# Minibinder design review: archaeal ribosomal protein uS5

The target is small ribosomal subunit protein uS5 from Archaea.

Target sequence: MHVGVVQKQTDAGELTRFSAIVACGDEHGWFGIGRGKAAQMRLAIDKATRDAMLNIIPVKLGCGSWECRCNVQHSVPFKVVGKGGSVKIEIIPGPRGLGLVAGANVTMMLRLAGIRDAWTRTFGSTSTMSSTALAVYNALRNTYSIG

Starting binder sequence: GKPVILIYLSPDDDDDDDDDDDDNLNYFSMENLSPEQRKKFQVVVEKFKKEFNKLWKAAIRGDRDALDEFDIDLDGFDDVFEKVPKGPFVIIIS

Co-folded model of the target and the binder:
């Protein structure tokens, strides 16, 4: 079990609402994302989990790279694009062994879906986790929208 | 397969901060917890995983009624974080 915590320093006497984003996947072509907000961390996570369960999608995996003609479903079958708020992301097929060429948060989400190798491009003036996650989700949804 | 779960927590003040600052990620290690806190955290996380897996299966088969009945109990979760941290948190459950 692995637990990672990222924390910004702030005024210790100030309490705000929490925003939770739950991303989930079986690393074999299922991906879901949910959001929730609450004054308590537990409730924000609960709301985000419930939302994620309503937004689980199939992700079509394949080999779409000209450099790689394999039967392994390690990448996306073709370039897909998604947007969330002001963020746009492009996920581009990569050859086997490339790895995920993306920022850490995008990398984690693509791995949840089962994508091992891909190029990414992110467009937009500001990138928040909520907008970024939605952009990834919408891009992954489009792997089946052409079929 | 069993899902891997990523939980990203942040303050909800939406001031356009880039909350995915990859260079500033600090991982919380279970080795920093007392043995009692570690046990409590593991129990809560295992319970969460169990309920999540039930819901995951229901969601994939489209069983919306089962999703209405789920109840995730995270009461022990706050014991790990005695102060309410303001910054973003990333919790990975696999």
């Amino acid at each position: 079990m692995h637990v990672g915590v990222v924390q910004k320093q702030t005024d210790a006497g100030e309490l705000t609402r929490f925003s939770a984003i739950v991303a989930c996947g079986d690393e074999h072509g299922w991906f879901g994302i949910g959001r929730g907000k609450a004054a308590q961390m537990r409730l924000a996570i609960d709301k985000a989990t419930r939302d994620a369960m309503l937004n689980i999608i199939p992700v079509k995996l394949g080999c779409g790279s000209w450099e790689c003609r394999c039967n392994v479903q390690h990448s996306v079958p073709f370039k897909v694009v998604g947007k969330g708020g002001s963020v746009k992301i492009e996920i581009i097929p990569g050859p086997r062994g490339l790895g995920l060429v993306a920022g850490a948060n995008v990398t984690m989400m693509l791995r949840l879906a089962g994508i091992r190798d891909a190029w990414t491009r992110t467009f937009g003036s500001t990138s928040t986790m909520s907008s970024t996650a939605l952009a990834v989700y919408n891009a992954l949804r489009n792997t089946y929208s052409i079929g | 397969g069993k899902p891997v779960i990523l939980i990203y927590l942040s303050p909800d003040d939406d001031d356009d901060d880039d909350d995915d600052d990859d260079d500033n990620l600090n991982y919380f290690s279970m080795e920093n917890l007392s043995p009692e806190q570690r046990k409590k955290f593991q129990v809560v996380v295992e319970k969460f995983k169990k309920e999540f897996n039930k819901l995951w299966k229901a969601a994939i088969r489209g069983d919306r009624d089962a999703l209405d009945e789920f109840d995730i109990d995270l009461d022990g979760f706050d014991d790990v974080f005695e102060k309410v941290p303001k910054g973003p948190f990333v919790i990975i459950i696999s």

Every structure here, and every gain, loss or tie, is computed rather than measured.

## 1. Y8→F + S10→A

With Y8→F + S10→A, predicted affinity is essentially unchanged. Both positions lie on the binder's first strand and keep their backbone hydrogen bonds to target I21 and S19, while F8 adds contact with target N105 and M108. The hydroxyls seem dispensable, probably because strand pairing uses the main chain. The starting design remains the running best.

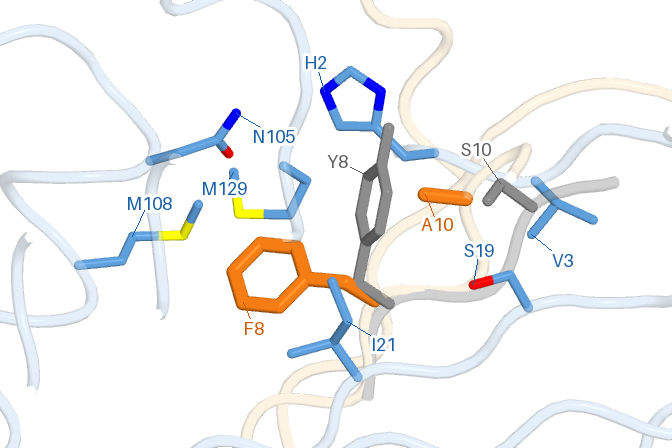
Y8→F + S10→A, with old side chains gray, new ones orange, and target residues including S19, I21 and M129 blue. Each close-up shows one of several predicted models, with close polar atoms joined by dashes; only those that persist from model to model count as bonds in the text.

## 2. D22→V + L55→V

D22→V + L55→V ties with the running best in silico and is not kept. In the binder's acidic loop, valine reaches target N105 where aspartate had no stable partner. In the first helix, V55 meets target M53 as leucine did, but binder F48, F52 and I72 lose some packing.

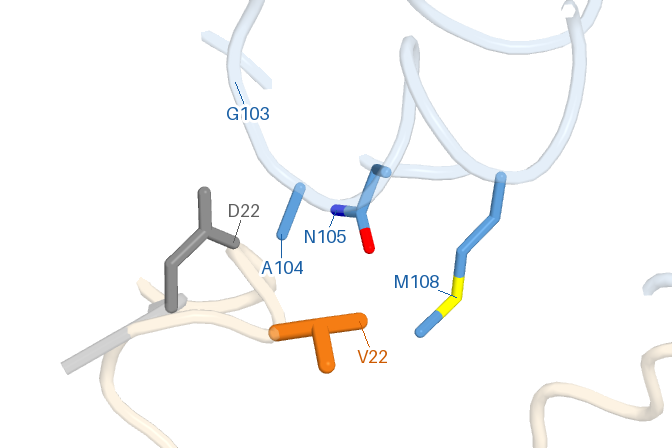
D22→V beside target A104, N105 and M108.

## 3. K2→P + D22→V + F48→Y + E82→V

The candidate carrying K2→P + D22→V + F48→Y + E82→V is predicted to bind better and becomes the running best. In the first helix, Y48 keeps phenylalanine's contact with target I45 and adds packing and a hydrogen bond to target T49. Binder V22 now lies against target N105, S127, T128 and M129. Loop positions 2 and 82 have little or no contact before or after. Pairing tyrosine with a threonine is a plausible benefit, but it is not tested alone.

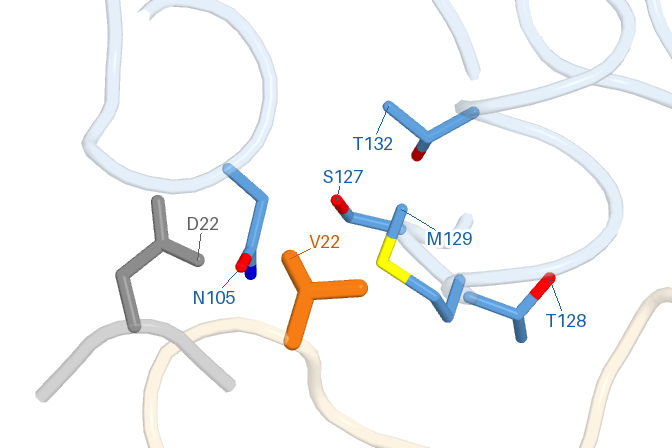
D22→V with target N105, S127, T128 and M129, the old binder overlaid on the new pose.

## 4. F28→A + L74→I

F28→A + L74→I leaves the prediction level, so the running best stands. Binder F28 has no stable target contact to lose. In another loop, I74 only grazes target R42, whereas leucine rested against R42 and I45. A new salt bridge from binder D73 to target R42 may compensate.

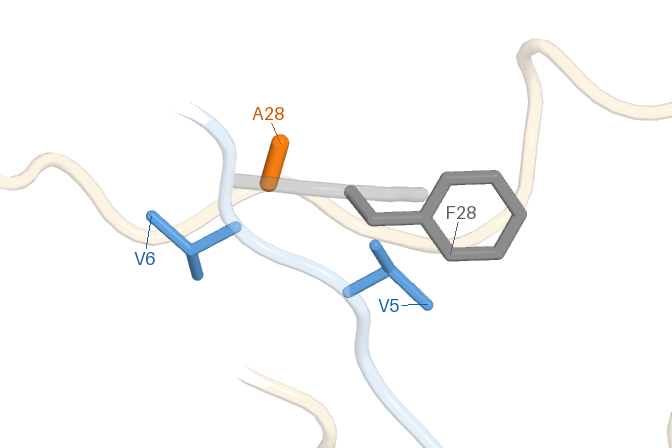
F28→A near target V5 and V6, the old binder overlaid on the new pose.

## 5. D12→S + D17→E

Predicted binding holds steady with D12→S + D17→E, and neither loop replacement is kept. S12 preserves the backbone hydrogen bond to target R17 but gives up aspartate's salt bridges to target R17 and K37. Binder position 17 stays unengaged. Binder D18 picks up target K37, suggesting that the loop's acids can cover for one another.

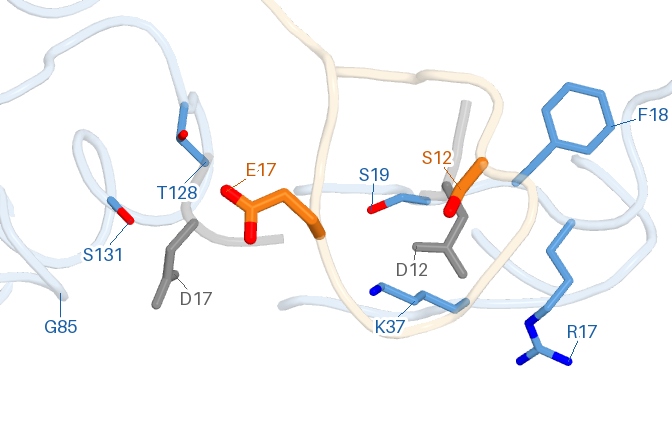
D12→S + D17→E with target R17, F18, S19 and K37.

## 6. S10→R + V22→D

S10→R + V22→D performs much like the running best in silico and is set aside. R10 retains the strand's backbone bond to target S19. The pose shifts, and binder D22 keeps only target N105 among valine's partners. Together with candidate 2, this argues against valine alone explaining the gain in candidate 3.

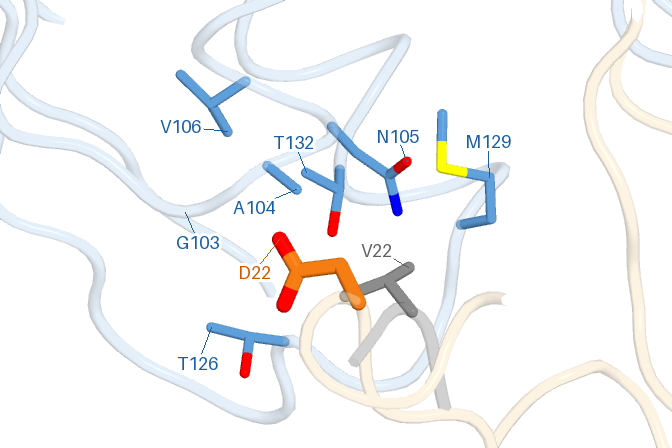
V22→D near target N105, M129 and T132.

## 7. F52→Y + F77→M

Predicted affinity decreases sharply with F52→Y + F77→M, and both are dropped. In the first helix, F52 sits against target C24, T49 and M53; tyrosine loses T49, and binder Y48 stops packing there too. In the third helix, M77 keeps target M41 but loses I45. A hydroxyl may be costly in this largely nonpolar patch, although losing the ring at position 77 could also contribute.

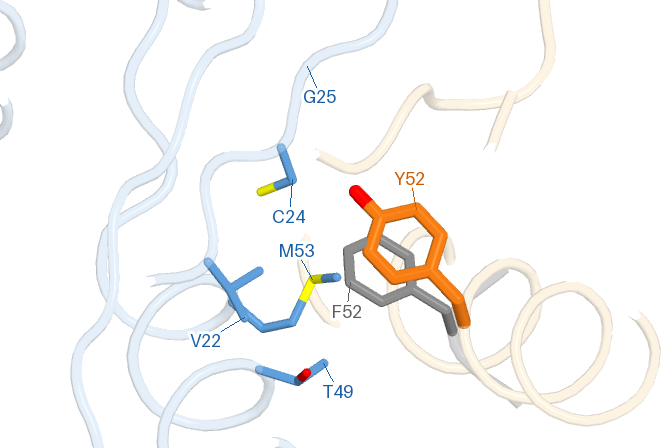
F52→Y among target V22, C24, T49 and M53.

## 8. P85→D + I91→L

P85→D + I91→L makes no appreciable difference to the prediction. Neither original residue has a stable target contact. L91, on the second strand, now meets target V5, and loop residue D85 brushes target Q7 and T10. Elsewhere, binder F81 and F89 gain contacts while V22 and F77 lose some, perhaps an even trade. The running best is unchanged.

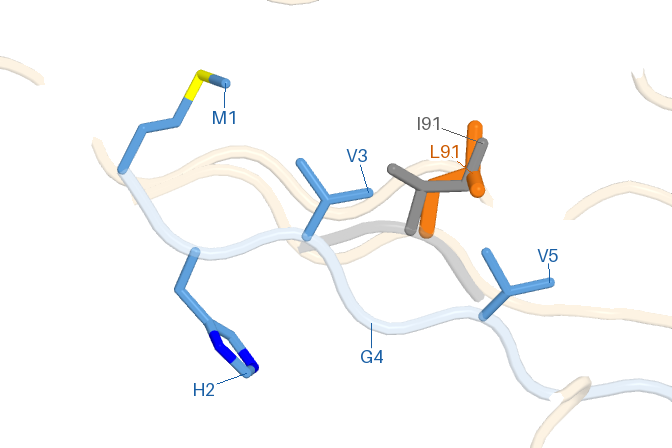
I91→L beside target M1 through V5.

## 9. D12→L + L25→Y

D12→L + L25→Y comes out ahead in the prediction and becomes the running best. L12 keeps the backbone bond to target R17 and trades salt bridges for broader packing, adding target F18 and S19 to R17 and K37. Leucine plausibly suits the aromatic ring and the aliphatic stems of those basic residues. Further along the loop, Y25 rests on target M129, where leucine only skimmed target N105. The pose shifts, and binder Y8 gains a hydrogen bond to N105. Either replacement, or both, could be responsible.

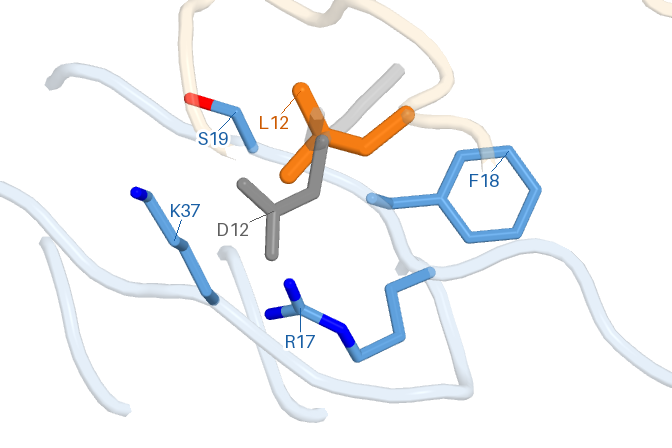
D12→L with target R17, F18, S19 and K37.

## 10. Y8→F + I60→Q

Y8→F + I60→Q is predicted to bind about equally well and is not adopted. F8 retains packing with target I21, N105 and M129 but cannot make tyrosine's hydrogen bond to N105, which now bonds to the backbone of binder Y25. In the first helix, Q60 has only a glancing contact with target W30, against which isoleucine packed.

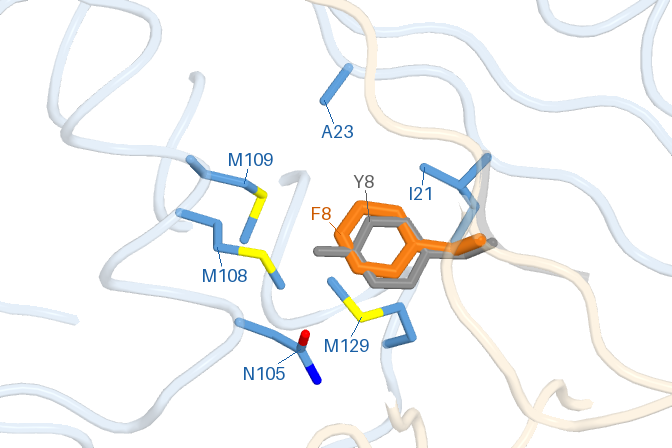
Y8→F among target I21, N105, M108 and M129.

## 11. L6→K + D19→N + F70→L + F81→L

The combination L6→K + D19→N + F70→L + F81→L underperforms in silico and is discarded. K6 keeps its strand pairing but loses packing with target A23 and brings a charge beside nonpolar target M108 and L112. N19 loses aspartate's hydrogen bonds to target S130, loop residue L70 loses packing with target T49 and R50, and L81 still meets target M41. The pose also shifts. The charge and the lost hydrogen bonds are both plausible causes.

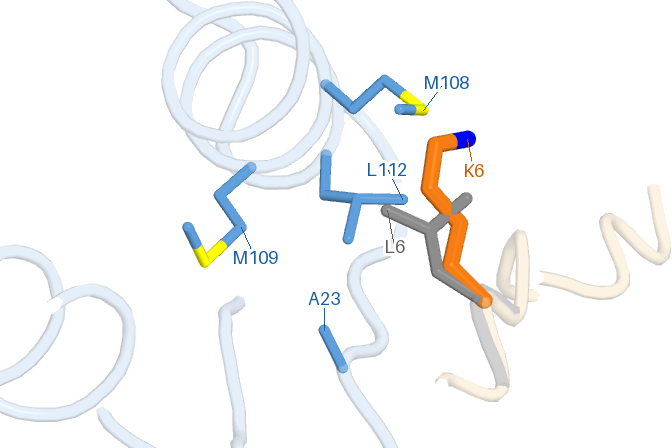
L6→K beside target A23, M108, M109 and L112.

## 12. Y8→R + L9→K + F70→L + K86→F

Y8→R + L9→K + F70→L + K86→F comes out far behind in the prediction, leaving the running best in place. The first strand slips register: R8 pairs with target S19 instead of I21, and binder V4 with target A23 instead of G25. K9 meets target T16 and F18, whereas leucine lay on A20 and I45. L70 again loses packing, and previously unengaged loop position 86 reaches target T10, A12 and T16. Charges at hydrophobic strand positions probably drive the rearrangement.

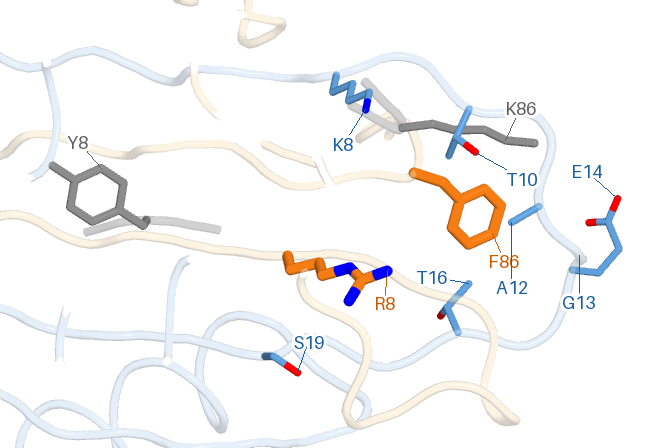
Y8→R + K86→F with target T10, A12, T16 and S19, the old binder overlaid on the new pose.

## 13. P11→Q + V22→F + D78→Y + F81→R

With P11→Q + V22→F + D78→Y + F81→R, the candidate is predicted to bind worse and is not kept. In the third helix, Y78 forfeits the salt bridge to target R42, and R81 leaves target M41. Q11 still meets target F18, while F22 exchanges packing with target S127 and T132 for M109. Lost charge pairing and hydrophobic cover in the third helix offer a likely explanation.

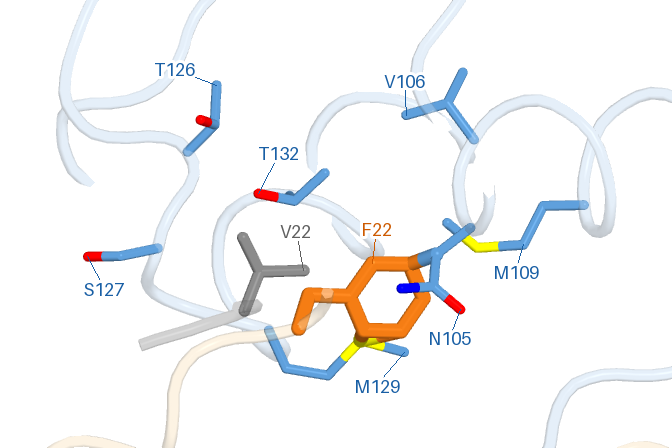
V22→F near target N105, M109, S127 and M129.

## 14. D17→N + E31→S

D17→N + E31→S is neutral in silico, and the running best stands. Binder position 17 bonds to target K37 through its backbone, which asparagine does just as aspartate did. Loop position 31 has no lasting target contact with either side chain.

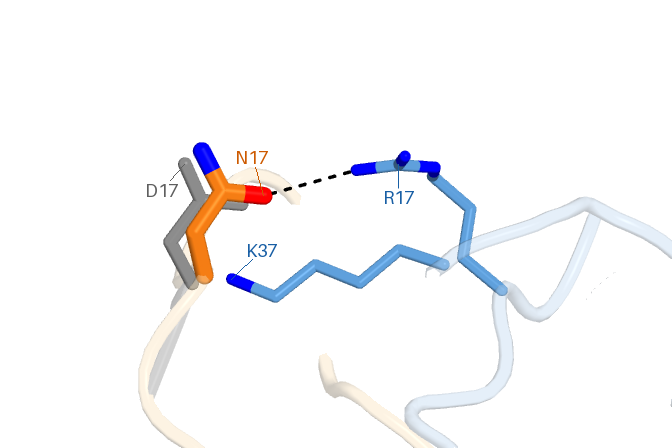
D17→N beside target R17 and K37.

## 15. E31→W + F77→L + K86→M + V90→G

Predicted affinity stays about the same with E31→W + F77→L + K86→M + V90→G, so none is carried forward. L77 keeps target M41 but loses I45, while M86 gains target F18 and M41, possibly making up the difference. Binder positions 31 and 90 contribute little contact either way. The ring at position 77 thus appears dispensable here, which puts more suspicion on F52→Y in candidate 7.

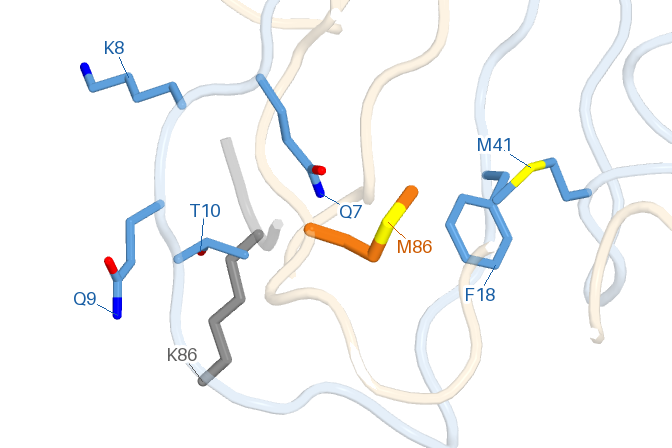
K86→M near target Q7, T10, F18 and M41.

## 16. L6→P + Y8→F + V22→A + F81→L

L6→P + Y8→F + V22→A + F81→L decreases predicted affinity and is dropped. P6 still contacts target A23, M108 and L112, but binder V4 loses its backbone bond to target G25 and its packing with E27 and L112. Proline, constrained and lacking an amide hydrogen, may distort this end of the strand. The smaller A22 also sheds packing, F8 loses the hydrogen bond to target N105, and L81 keeps target M41 while adding V3.

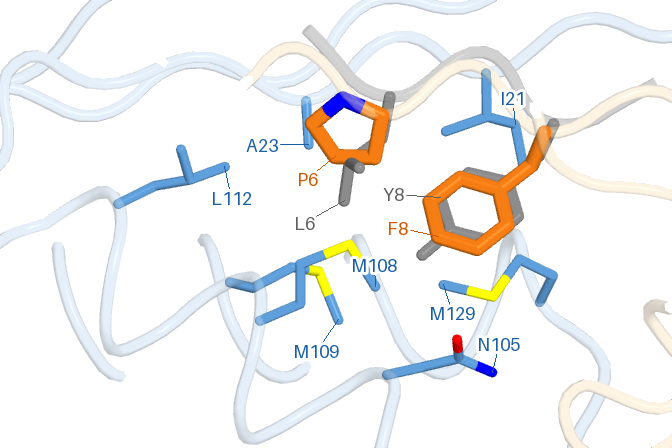
Y8→F + L6→P with target I21, A23, M108 and L112.

## 17. Y8→F + I60→R

Y8→F + I60→R outperforms the running best in silico and replaces it. F8 again keeps its packing without the hydrogen bond to target N105, and R60 lies against target W30. Candidate 10 differs only in having glutamine at position 60, so arginine accounts for the advantage over that variant. Its long chain and cationic tip may suit the tryptophan ring, although the contacts alone do not explain an advantage over isoleucine.

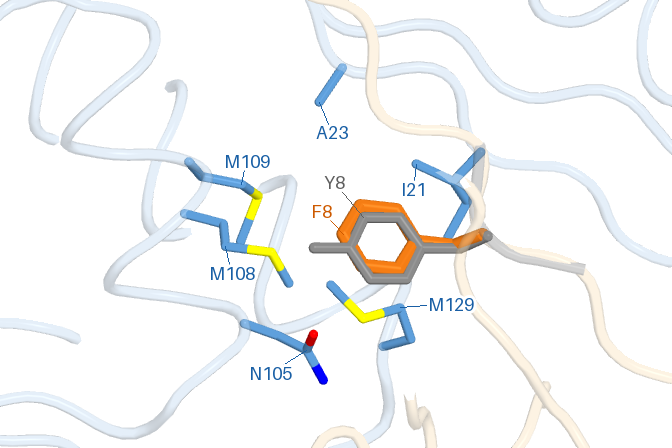
Y8→F with target I21, N105, M109 and M129.

## 18. D21→Y + R64→T

D21→Y + R64→T comes out behind in the prediction and is not adopted. Y21 loses aspartate's light contact with target S127 to M129. In the second helix, the shorter T64 hardly reaches target L54, on which arginine rested. Binder D17 also loses its salt bridge to target R17 and its backbone bond to K37, so the cost may lie in the loop, the helix or both.

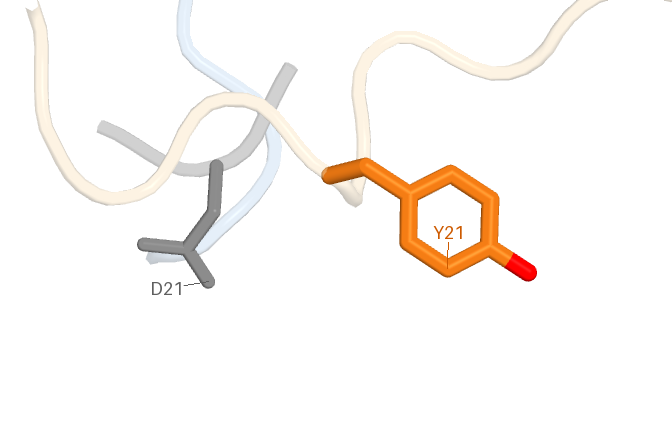
D21→Y, the old binder overlaid on the new pose, with no target residue near enough to draw.

## The final design and what the target wants

Candidate 17 is the overall best and is predicted to bind far better than the start, with a confidently modelled interface. It carries K2→P + Y8→F + D12→L + D22→V + L25→Y + F48→Y + I60→R + E82→V.

Final binder sequence: GPPVILIFLSPLDDDDDDDDDVDNYNYFSMENLSPEQRKKFQVVVEKYKKEFNKLWKAARRGDRDALDEFDIDLDGFDDVFVKVPKGPFVIIIS

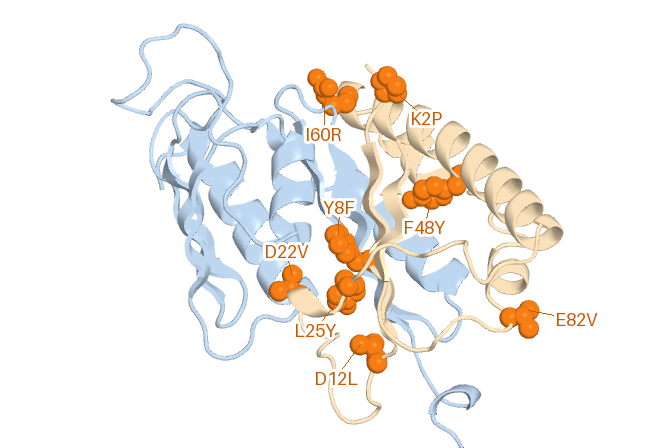
The whole final complex, with the target pale blue, the binder pale orange and side chains that differ from the start as orange spheres.

The predictions favor a binder strand whose positions 4, 6, 8, 10 and 12 pair with the backbone of target G25, A23, I21, S19 and R17. Hydrophobic side chains suit binder positions 4 and 6 to 9, with either phenylalanine or tyrosine at 8, while position 10 is permissive. Leucine at 12 and tyrosine at 25 are favored as a pair.

They also favor an aromatic face on the first helix: binder Y48 at target I45 and T49, F52 at target C24 and M53, and W56 and R60 at target W30. Around it, the best design holds nonpolar binder residues 74, 77 and 81 against the target's M41 and I45 patch, an acid at 78 for target R42, and a long side chain at 64 for target L54. Its acidic loop engages target R17, K37 and S130.

Candidates fare worse in silico when they include charges at binder positions 6, 8 or 9, proline at 6, tyrosine at 52, arginine at 81, threonine at 64, or removal of the acids at 19, 21 or 78. Each comes with other replacements, so these are cautions rather than individually established penalties. Above all, the predictions favor keeping the strand in register and the surface around binder F52 nonpolar.